# Refining a minibinder against a DUF177 protein

The target is a DUF177 domain-containing protein from unclassified Lachnospiraceae: MKIDLFDLVSNPGRELSREVPIEMSEFRTRTGEYPITEKSPMQLYVKNDKGRAITLRASSHISAIAPCDRCLTDVTIPLDLSYEREFSIENHTLVMEDLDEAEFIDGLILDTDQLVYDEILVNWPMKVLCKDDCKGICHKCGCNLNERTCACDRTVVDPRMAAIQDVFNKFKEV

The starting binder has 81 residues and three helices: KRKKRRKFLKEFLQEIVEIFKKYPDDDSLLEFFIRDFFEEELFEELLEYLREHFGESENDVRRFLMEFLFDLIAAVRELLQ

Folding the sequences together gives this model.
């Protein structure tokens, strides 16, 4: 949903309090599309603080489903989304420097869909695990190591990860 | 500022892709190992580096690094198909 902030920015002390539906049904990334199974309306609050700045608050709860990174079992990912930021007002508009860091605001237009997407991304787990100690699937025989064991030797040193660290260390040396 | 950060991350990603070109073995757990390495070994160092050198807020850097992780996994998948 796009919300025009013109009246709010133009009137010191003005407030906006709204429930905004979250229309997103899937969190779409380059690695996959993850269904959103539960979503509360976004609680949106915007206030013009004495003509100096607007304060933006947004909160919601969503759940998504993604496969476990080790055993591929579907996992529910609960996300509590909470956002708060201040944007300075000058000459009856928002300061451009503040807007450079908030891609969900274009001029005086707030894009709540983009805000939700950015907050899901920031809160998304780097590893999706069905449980903290998930043993995964044996890559040699395909058994689910959470339920049984196998005789395969899985102790493998991966030189590619070491090489990634070396590349980063060289990027830091300047 | 955004242009320099994007260039840095793009060049870093390209170098990582070259590593996987050299070692193209496709392991069923490869994506998990990449995610695990990123979370345990690389994320905090990269976060601190980007904050120090590009003046970004921590929340913005976390967003950029999550985008980077998704780009990395997608690039490795495409390479090894």
């Amino acid at each position: 949903m796009k919300i025009d902030l013109f009246d709010l920015v133009s009137n010191p002390g003005r407030e906006l309090s709204r429930e905004v539906p979250i229309e997103m049904s899937e969190f779409r990334t380059r690695t996959g599309e993850y269904p959103i199974t539960e979503k509360s309306p976004m609680q949106l609050y915007v206030k013009n603080d004495k003509g100096r700045a607007i304060t933006l608050r947004a909160s919601s709860h969503i759940s998504a489903i993604a496969p476990c990174d080790r055993c591929l079992t579907d996992v529910t990912i609960p996300l509590d989304l909470s956002y708060e930021r201040e944007f300075s007002i000058e000459n009856h508009t928002l300061v451009m420097e503040d807007l450079d860091e908030a891609e969900f605001i274009d001029g005086l237009i707030l894009d709540t869909d983009q805000l939700v997407y950015d907050e899901i991304l920031v809160n998304w787990p780097m590893k999706v695990l069905c449980k903290d100690d998930c043993k995964g699937i044996c890559h040699k025989c395909g058994c689910n190591l959470n339920e049984r064991t196998c005789a395969c030797d899985r102790t493998v040193v991966d030189p590619r990860m070491a090489a990634i660290q070396d590349v980063f260390n060289k990027f830091k040396e300047v | 500022k955004r242009k320099k950060r994007r260039k840095f991350l793009k060049e870093f990603l390209q170098e990582i892709v070259e590593i996987f070109k050299k070692y193209p073995d496709d392991d069923s757990l490869l994506e998990f190992f990449i995610r695990d390495f990123f979370e345990e070994e690389l994320f905090e160092e990269l976060l601190e580096y980007l904050r120090e050198h590009f003046g970004e807020s921590e929340n913005d850097v976390r967003r950029f690094l999550m985008e980077f992780l998704f780009d990395l996994i997608a690039a490795v998948r495409e390479l090894l198909q």

Binder helices 1 and 2 meet a largely hydrophobic target helix running from R160 to K172. Helix 2 also reaches the target loop bearing M126 and K127, while helix 3 lies across target T31, L121 and V122. Target E101 and E103 form an acidic patch near the binder's N-terminus.

However plausible, all structures and binding effects here are computed, not measured. Each candidate is compared with the parent sequence, the best design so far, and its substitutions carry forward only if it improves on that parent.

## Helix 2 and its neighbours

The first candidate is I34L+D36W. Binder I34 rests against target M161, and D36 forms a salt bridge with target K127. Computed binding goes down sharply. The binder can no longer be placed reliably, so its new contacts are unknown. Replacing a charge partner with a bulky ring may be costly, though the reshaped side chain at 34 could also contribute.

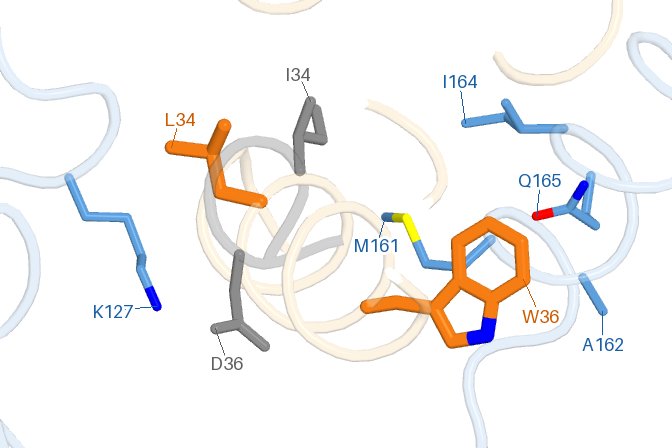
I34L+D36W laid onto the parent's pose near target K127 and M161, with old side chains gray, new ones orange and target residues blue. These views use one predicted model apiece and draw its polar contacts as dashes; some don't hold up in repeat predictions, and the text doesn't count them.

In E15L+L42F, the original glutamate lies against target V167 and F171, and the leucine against target F168. This candidate is less likely to bind, by the model. Both positions keep their partners and F42 adds target Q165, but binder I34 and F38 lose target M161 and M126, respectively. The larger ring may disturb the seating of helix 2.

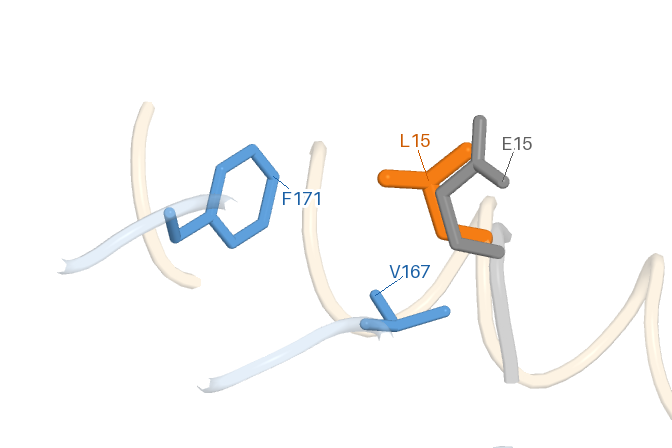
E15L beside target V167 and F171.

E40I+E41R replaces two acids: E40 pairs with target K127, while E41 only grazes target Q165. The pair is expected to reduce affinity greatly. I40 touches the lysine without a salt bridge, R41 remains peripheral, and the binder's backbone hydrogen bonds to target R160 disappear. Negative charge near target K127 probably matters.

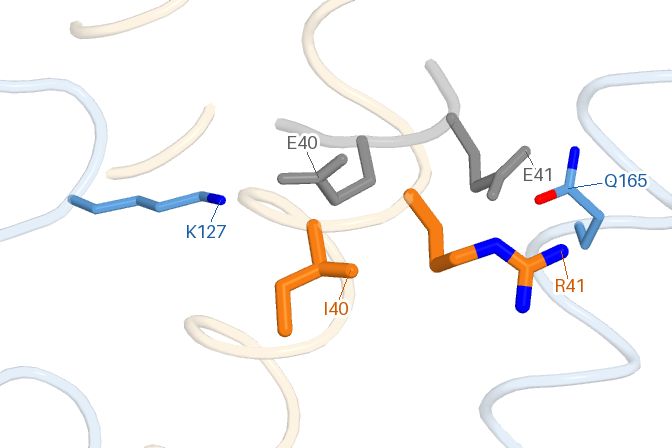
E40I+E41R with target K127 and Q165.

L30I+Y49F alters residues that contact target R160 and K172, respectively. Computed binding holds about level. I30 makes only glancing contact, while F49 keeps target K172 and adds target F168. The tyrosine hydroxyl appears dispensable, and the starting design remains the parent sequence.

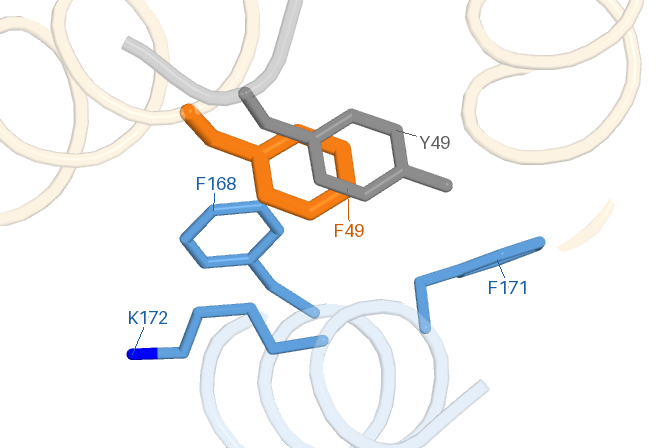
Y49F among target F168, F171 and K172.

## Helix 3 and the charged patches

Next comes N59R+R63L. Binder N59 scarcely reaches target V122, and R63 lies against target D118 and V122. Computed binding goes up, and this becomes the parent sequence. R59 contacts target Y83 and V122 and forms a salt bridge with target E119, while L63 keeps the old contacts and adds target L121. The pair seems to put charge beside an acid and leucine beside a hydrophobic surface, though neither substitution can be credited alone.

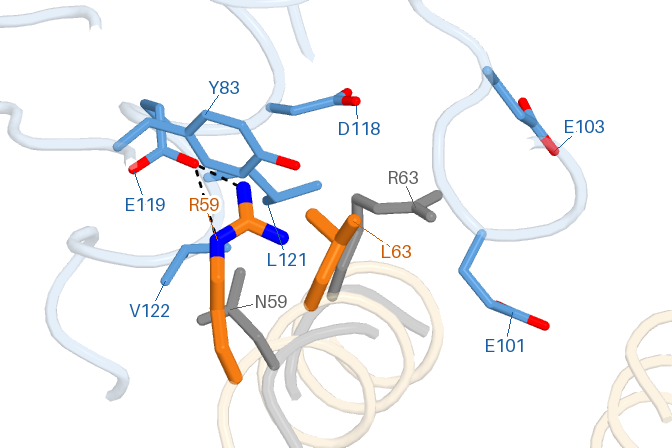
N59R+R63L near target Y83, D118, E119, L121 and V122.

E15Q+F70N changes the glutamate beside target V167 and F171, along with a ring spanning target T29, T31, L121 and W124. By the model, the candidate is about as likely to bind as its parent. Q15 keeps both neighbours. N70 retains only target T31 but hydrogen-bonds to it, which may offset the lost hydrophobic contact.

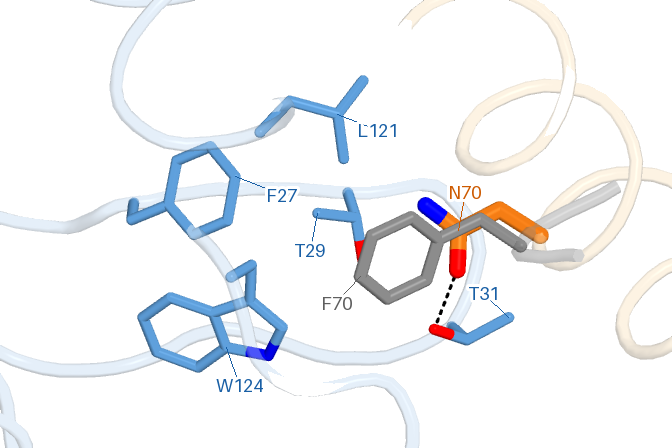
F70N with target T29, T31, L121 and W124.

In F12M+E39Y, the old phenylalanine nestles among target V167, F168 and F171, and the glutamate touches target M126 and pairs with target K127. A large reduction in affinity is expected. M12 loses target V167, and Y39 keeps its neighbours but not the salt bridge. Poorer hydrophobic filling, the missing charge or both could be responsible.

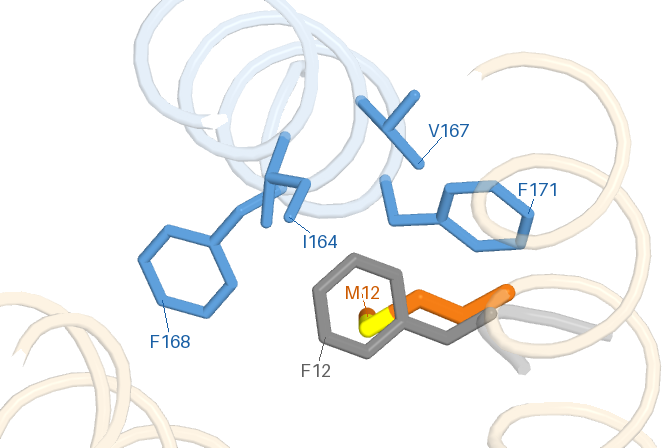
F12M facing target I164, V167, F168 and F171.

E39K+R59V reverses the charge facing target K127 and removes the arginine that meets target Y83, E119 and V122. Computed binding falls steeply. K39 finds a new salt bridge with target D69, but V59 makes no lasting contact, and binder R2 and R6 lose their bridges to target E103. One new charge pair apparently cannot repay these losses.

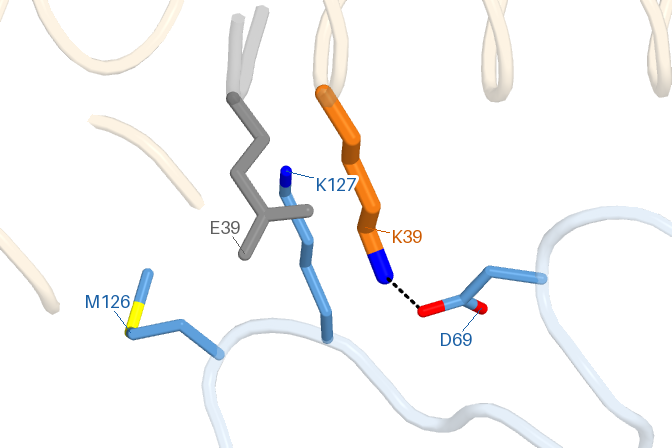
E39K near target D69, M126 and K127.

R5M+F70Y replaces an arginine paired with target E101 and adds a hydroxyl to the ring lying over target T29, T31, L121 and W124. The model makes this candidate far less likely to bind. M5 disengages, Y70 loses target W124, and the bridges to target E103 vanish again. Since N70 also lacks the tryptophan contact at no evident cost, the lost N-terminal charge pairs are a plausible cause, although a poorly accommodated hydroxyl remains possible.

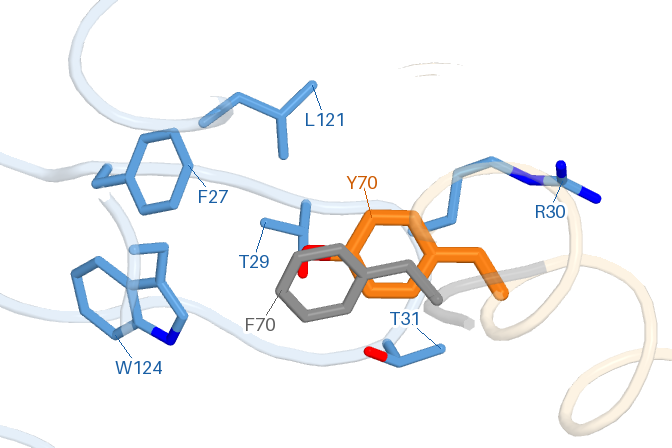
F70Y among target T29, T31, L121 and W124.

## The loop and the faces of helix 2

Y23N+D25E alters two binder loop residues whose backbones hydrogen-bond to target R160, which Y23 also leans against. The change is expected to enhance affinity, and it joins N59R+R63L in the parent sequence. The loop contacts persist, and binder R35 gains a hydrogen bond to the backbone of target M126. The local contacts do not explain the gain, which may be indirect.

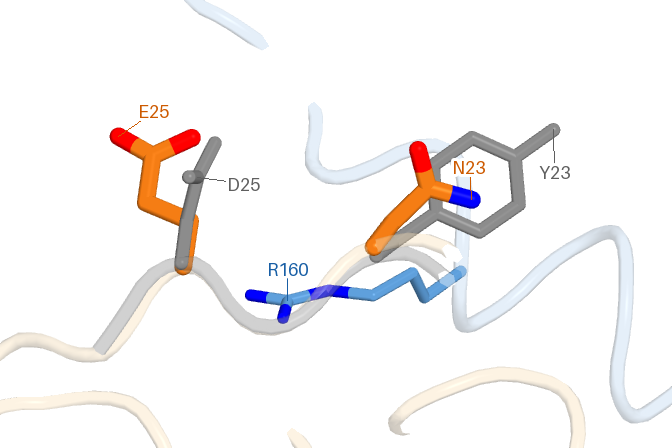
Y23N+D25E beside target R160.

F32Y+L46M involves a ring touching target D69, R70 and K127 and a leucine touching target F168. Computed binding is essentially unchanged. All those contacts remain, suggesting room for a hydroxyl at 32 and a flexible hydrophobic chain at 46.

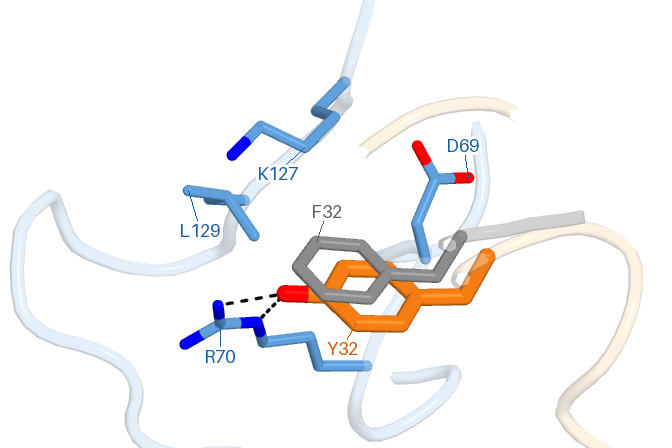
F32Y with target D69, R70, K127 and L129.

In F37W+F43N, the first phenylalanine contacts target M161, I164 and Q165, and the second contacts target M126. This candidate is much less likely to bind, by the model. W37 loses target Q165, while N43 stays beside the methionine. Tryptophan may fit poorly, and a small polar amide is probably a weak replacement for a ring against methionine.

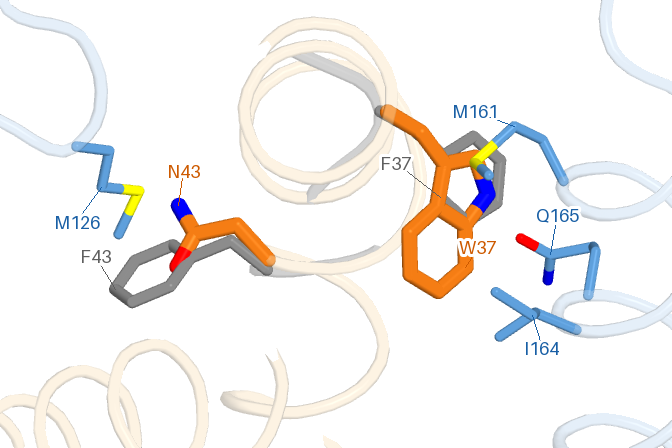
F37W+F43N near target M126, M161, I164 and Q165.

## Along the target's C-terminal helix

E45Q+Y49F changes two neighbours of target F168 and K172. Binder E45 forms a salt bridge with that lysine and a hydrogen bond with target Q165. Little effect on affinity is expected. Q45 gives up the bridge but keeps its other contacts, and F49 keeps both partners, so this charge pair seems optional.

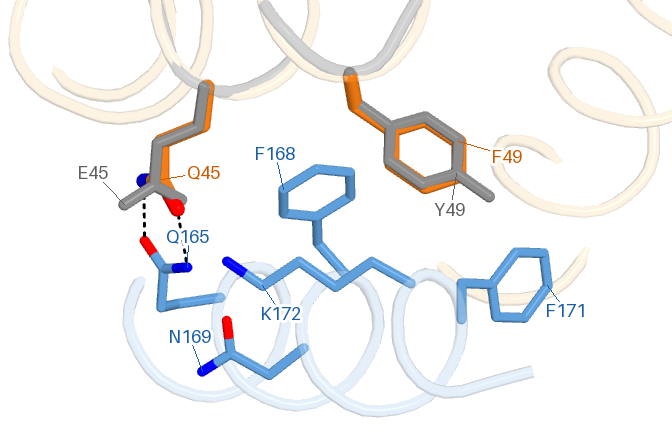
E45Q+Y49F alongside target Q165, F168 and K172.

E15Q+E67Q neutralizes one glutamate beside target V167 and F171 and another beside target L121. Computed binding stays about where it was. Both glutamines preserve these contacts, and binder R62 gains a hydrogen bond to the backbone of target W124. Neither position appears to depend on its charge.

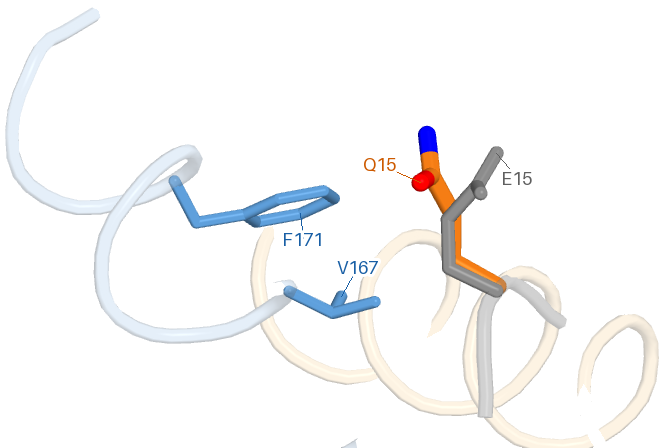
E15Q against target V167 and F171.

E15Q+Y49F combines substitutions at the residue facing target V167 and F171 and the one facing target F168 and K172. The model finds binding about equally likely. Q15 holds its contacts, while F49 retains only the lysine, suggesting that its contact with target F168 is marginal.

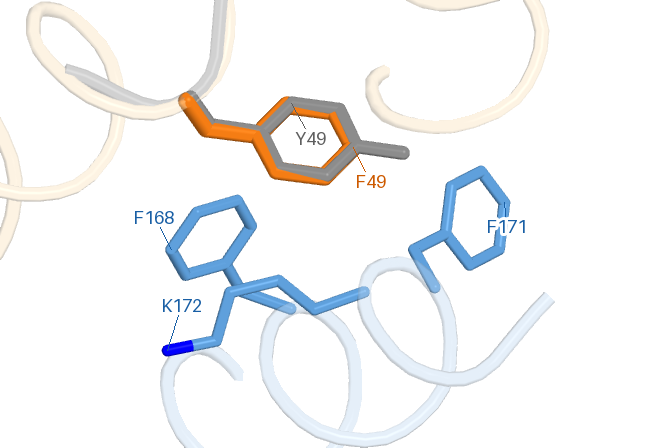
Y49F near target F168, F171 and K172.

E15Q+E45Q removes the acid beside target V167 and F171 together with the one paired to target K172. Expected affinity hardly moves. The salt bridge goes, but the hydrophobic contacts and the hydrogen bond to target Q165 survive. Glutamine probably supplies the shape and polarity these positions need.

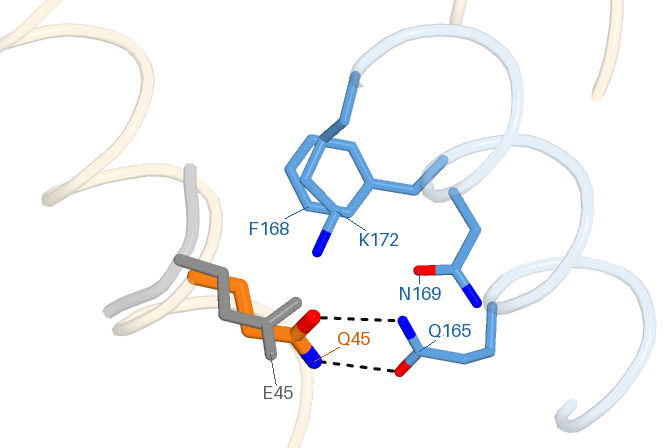
E45Q with target Q165, F168 and K172.

For L30F+F37L, the parent's L30 now only brushes target D158, R160 and M161, while F37 sits against target M161, I164 and Q165. Computed binding goes down by a wide margin. F30 finds no stable partner, L37 keeps only target I164, and binder I34 loses target M161. Together with the tryptophan result, this suggests that phenylalanine fits position 37 closely, though neither candidate isolates it.

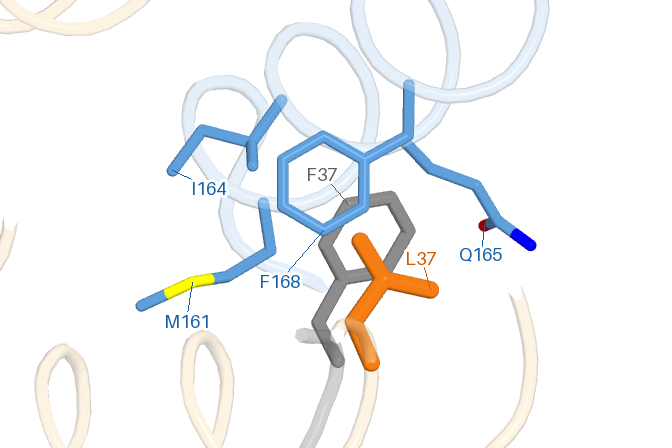
F37L facing target M161, I164, Q165 and F168.

E11M+L46Y replaces residues touching target F171 and F168, respectively. It is expected to reduce affinity substantially. Both contacts persist, but despite some gains elsewhere, binder F32, R35 and F37 lose contacts with target K127, M126 and I164, respectively. Because methionine is tolerated at 46, the rigid, bulkier tyrosine may be displacing helix 2, although M11 could share the blame.

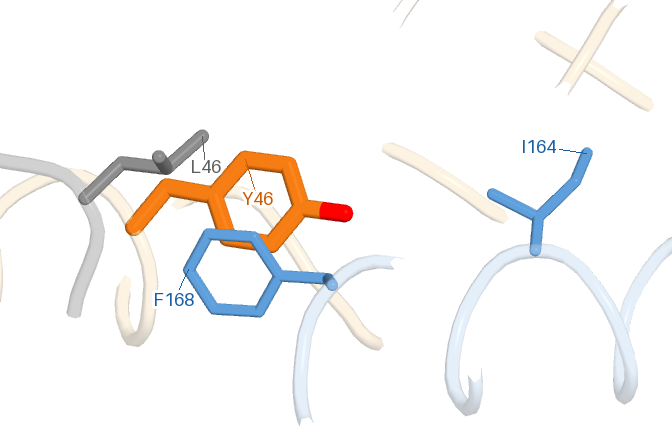
L46Y beside target I164 and F168.

## The interface as a whole

The best design carries Y23N+D25E+N59R+R63L and, by the model, is far more likely to bind than the starting design: KRKKRRKFLKEFLQEIVEIFKKNPEDDSLLEFFIRDFFEEELFEELLEYLREHFGESERDVRLFLMEFLFDLIAAVRELLQ

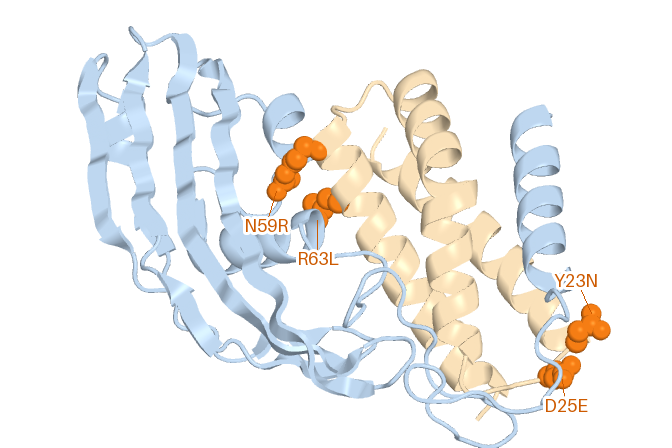
The final complex, with the target pale blue, the binder pale orange and the side chains that differ from the start as orange spheres.

The predictions favor a binder that covers the target's C-terminal helix with closely fitting hydrophobic side chains: phenylalanine at binder positions 12 and 37, leucine at 42, and leucine or methionine at 46, with binder F43 against target M126. They also favor acids at binder 36, 39 and 40 around target K127, and N-terminal arginines facing target E101 and E103.

The predicted gains come from binder R59 with L63, beside target E119 and L121, and from binder N23 with E25, in a loop whose backbone holds target R160. Binder positions 15, 45 and 67 accept glutamine, and 32 and 49 accept either phenylalanine or tyrosine, without evident benefit.

Because the substitutions come in pairs, preferences at single positions remain inferences. With that caution, the predictions argue against removing the charge partners of target K127 or the acidic patch, resizing binder F37, shrinking binder F12 or F43, and crowding aromatic rings into binder positions 42 and 46.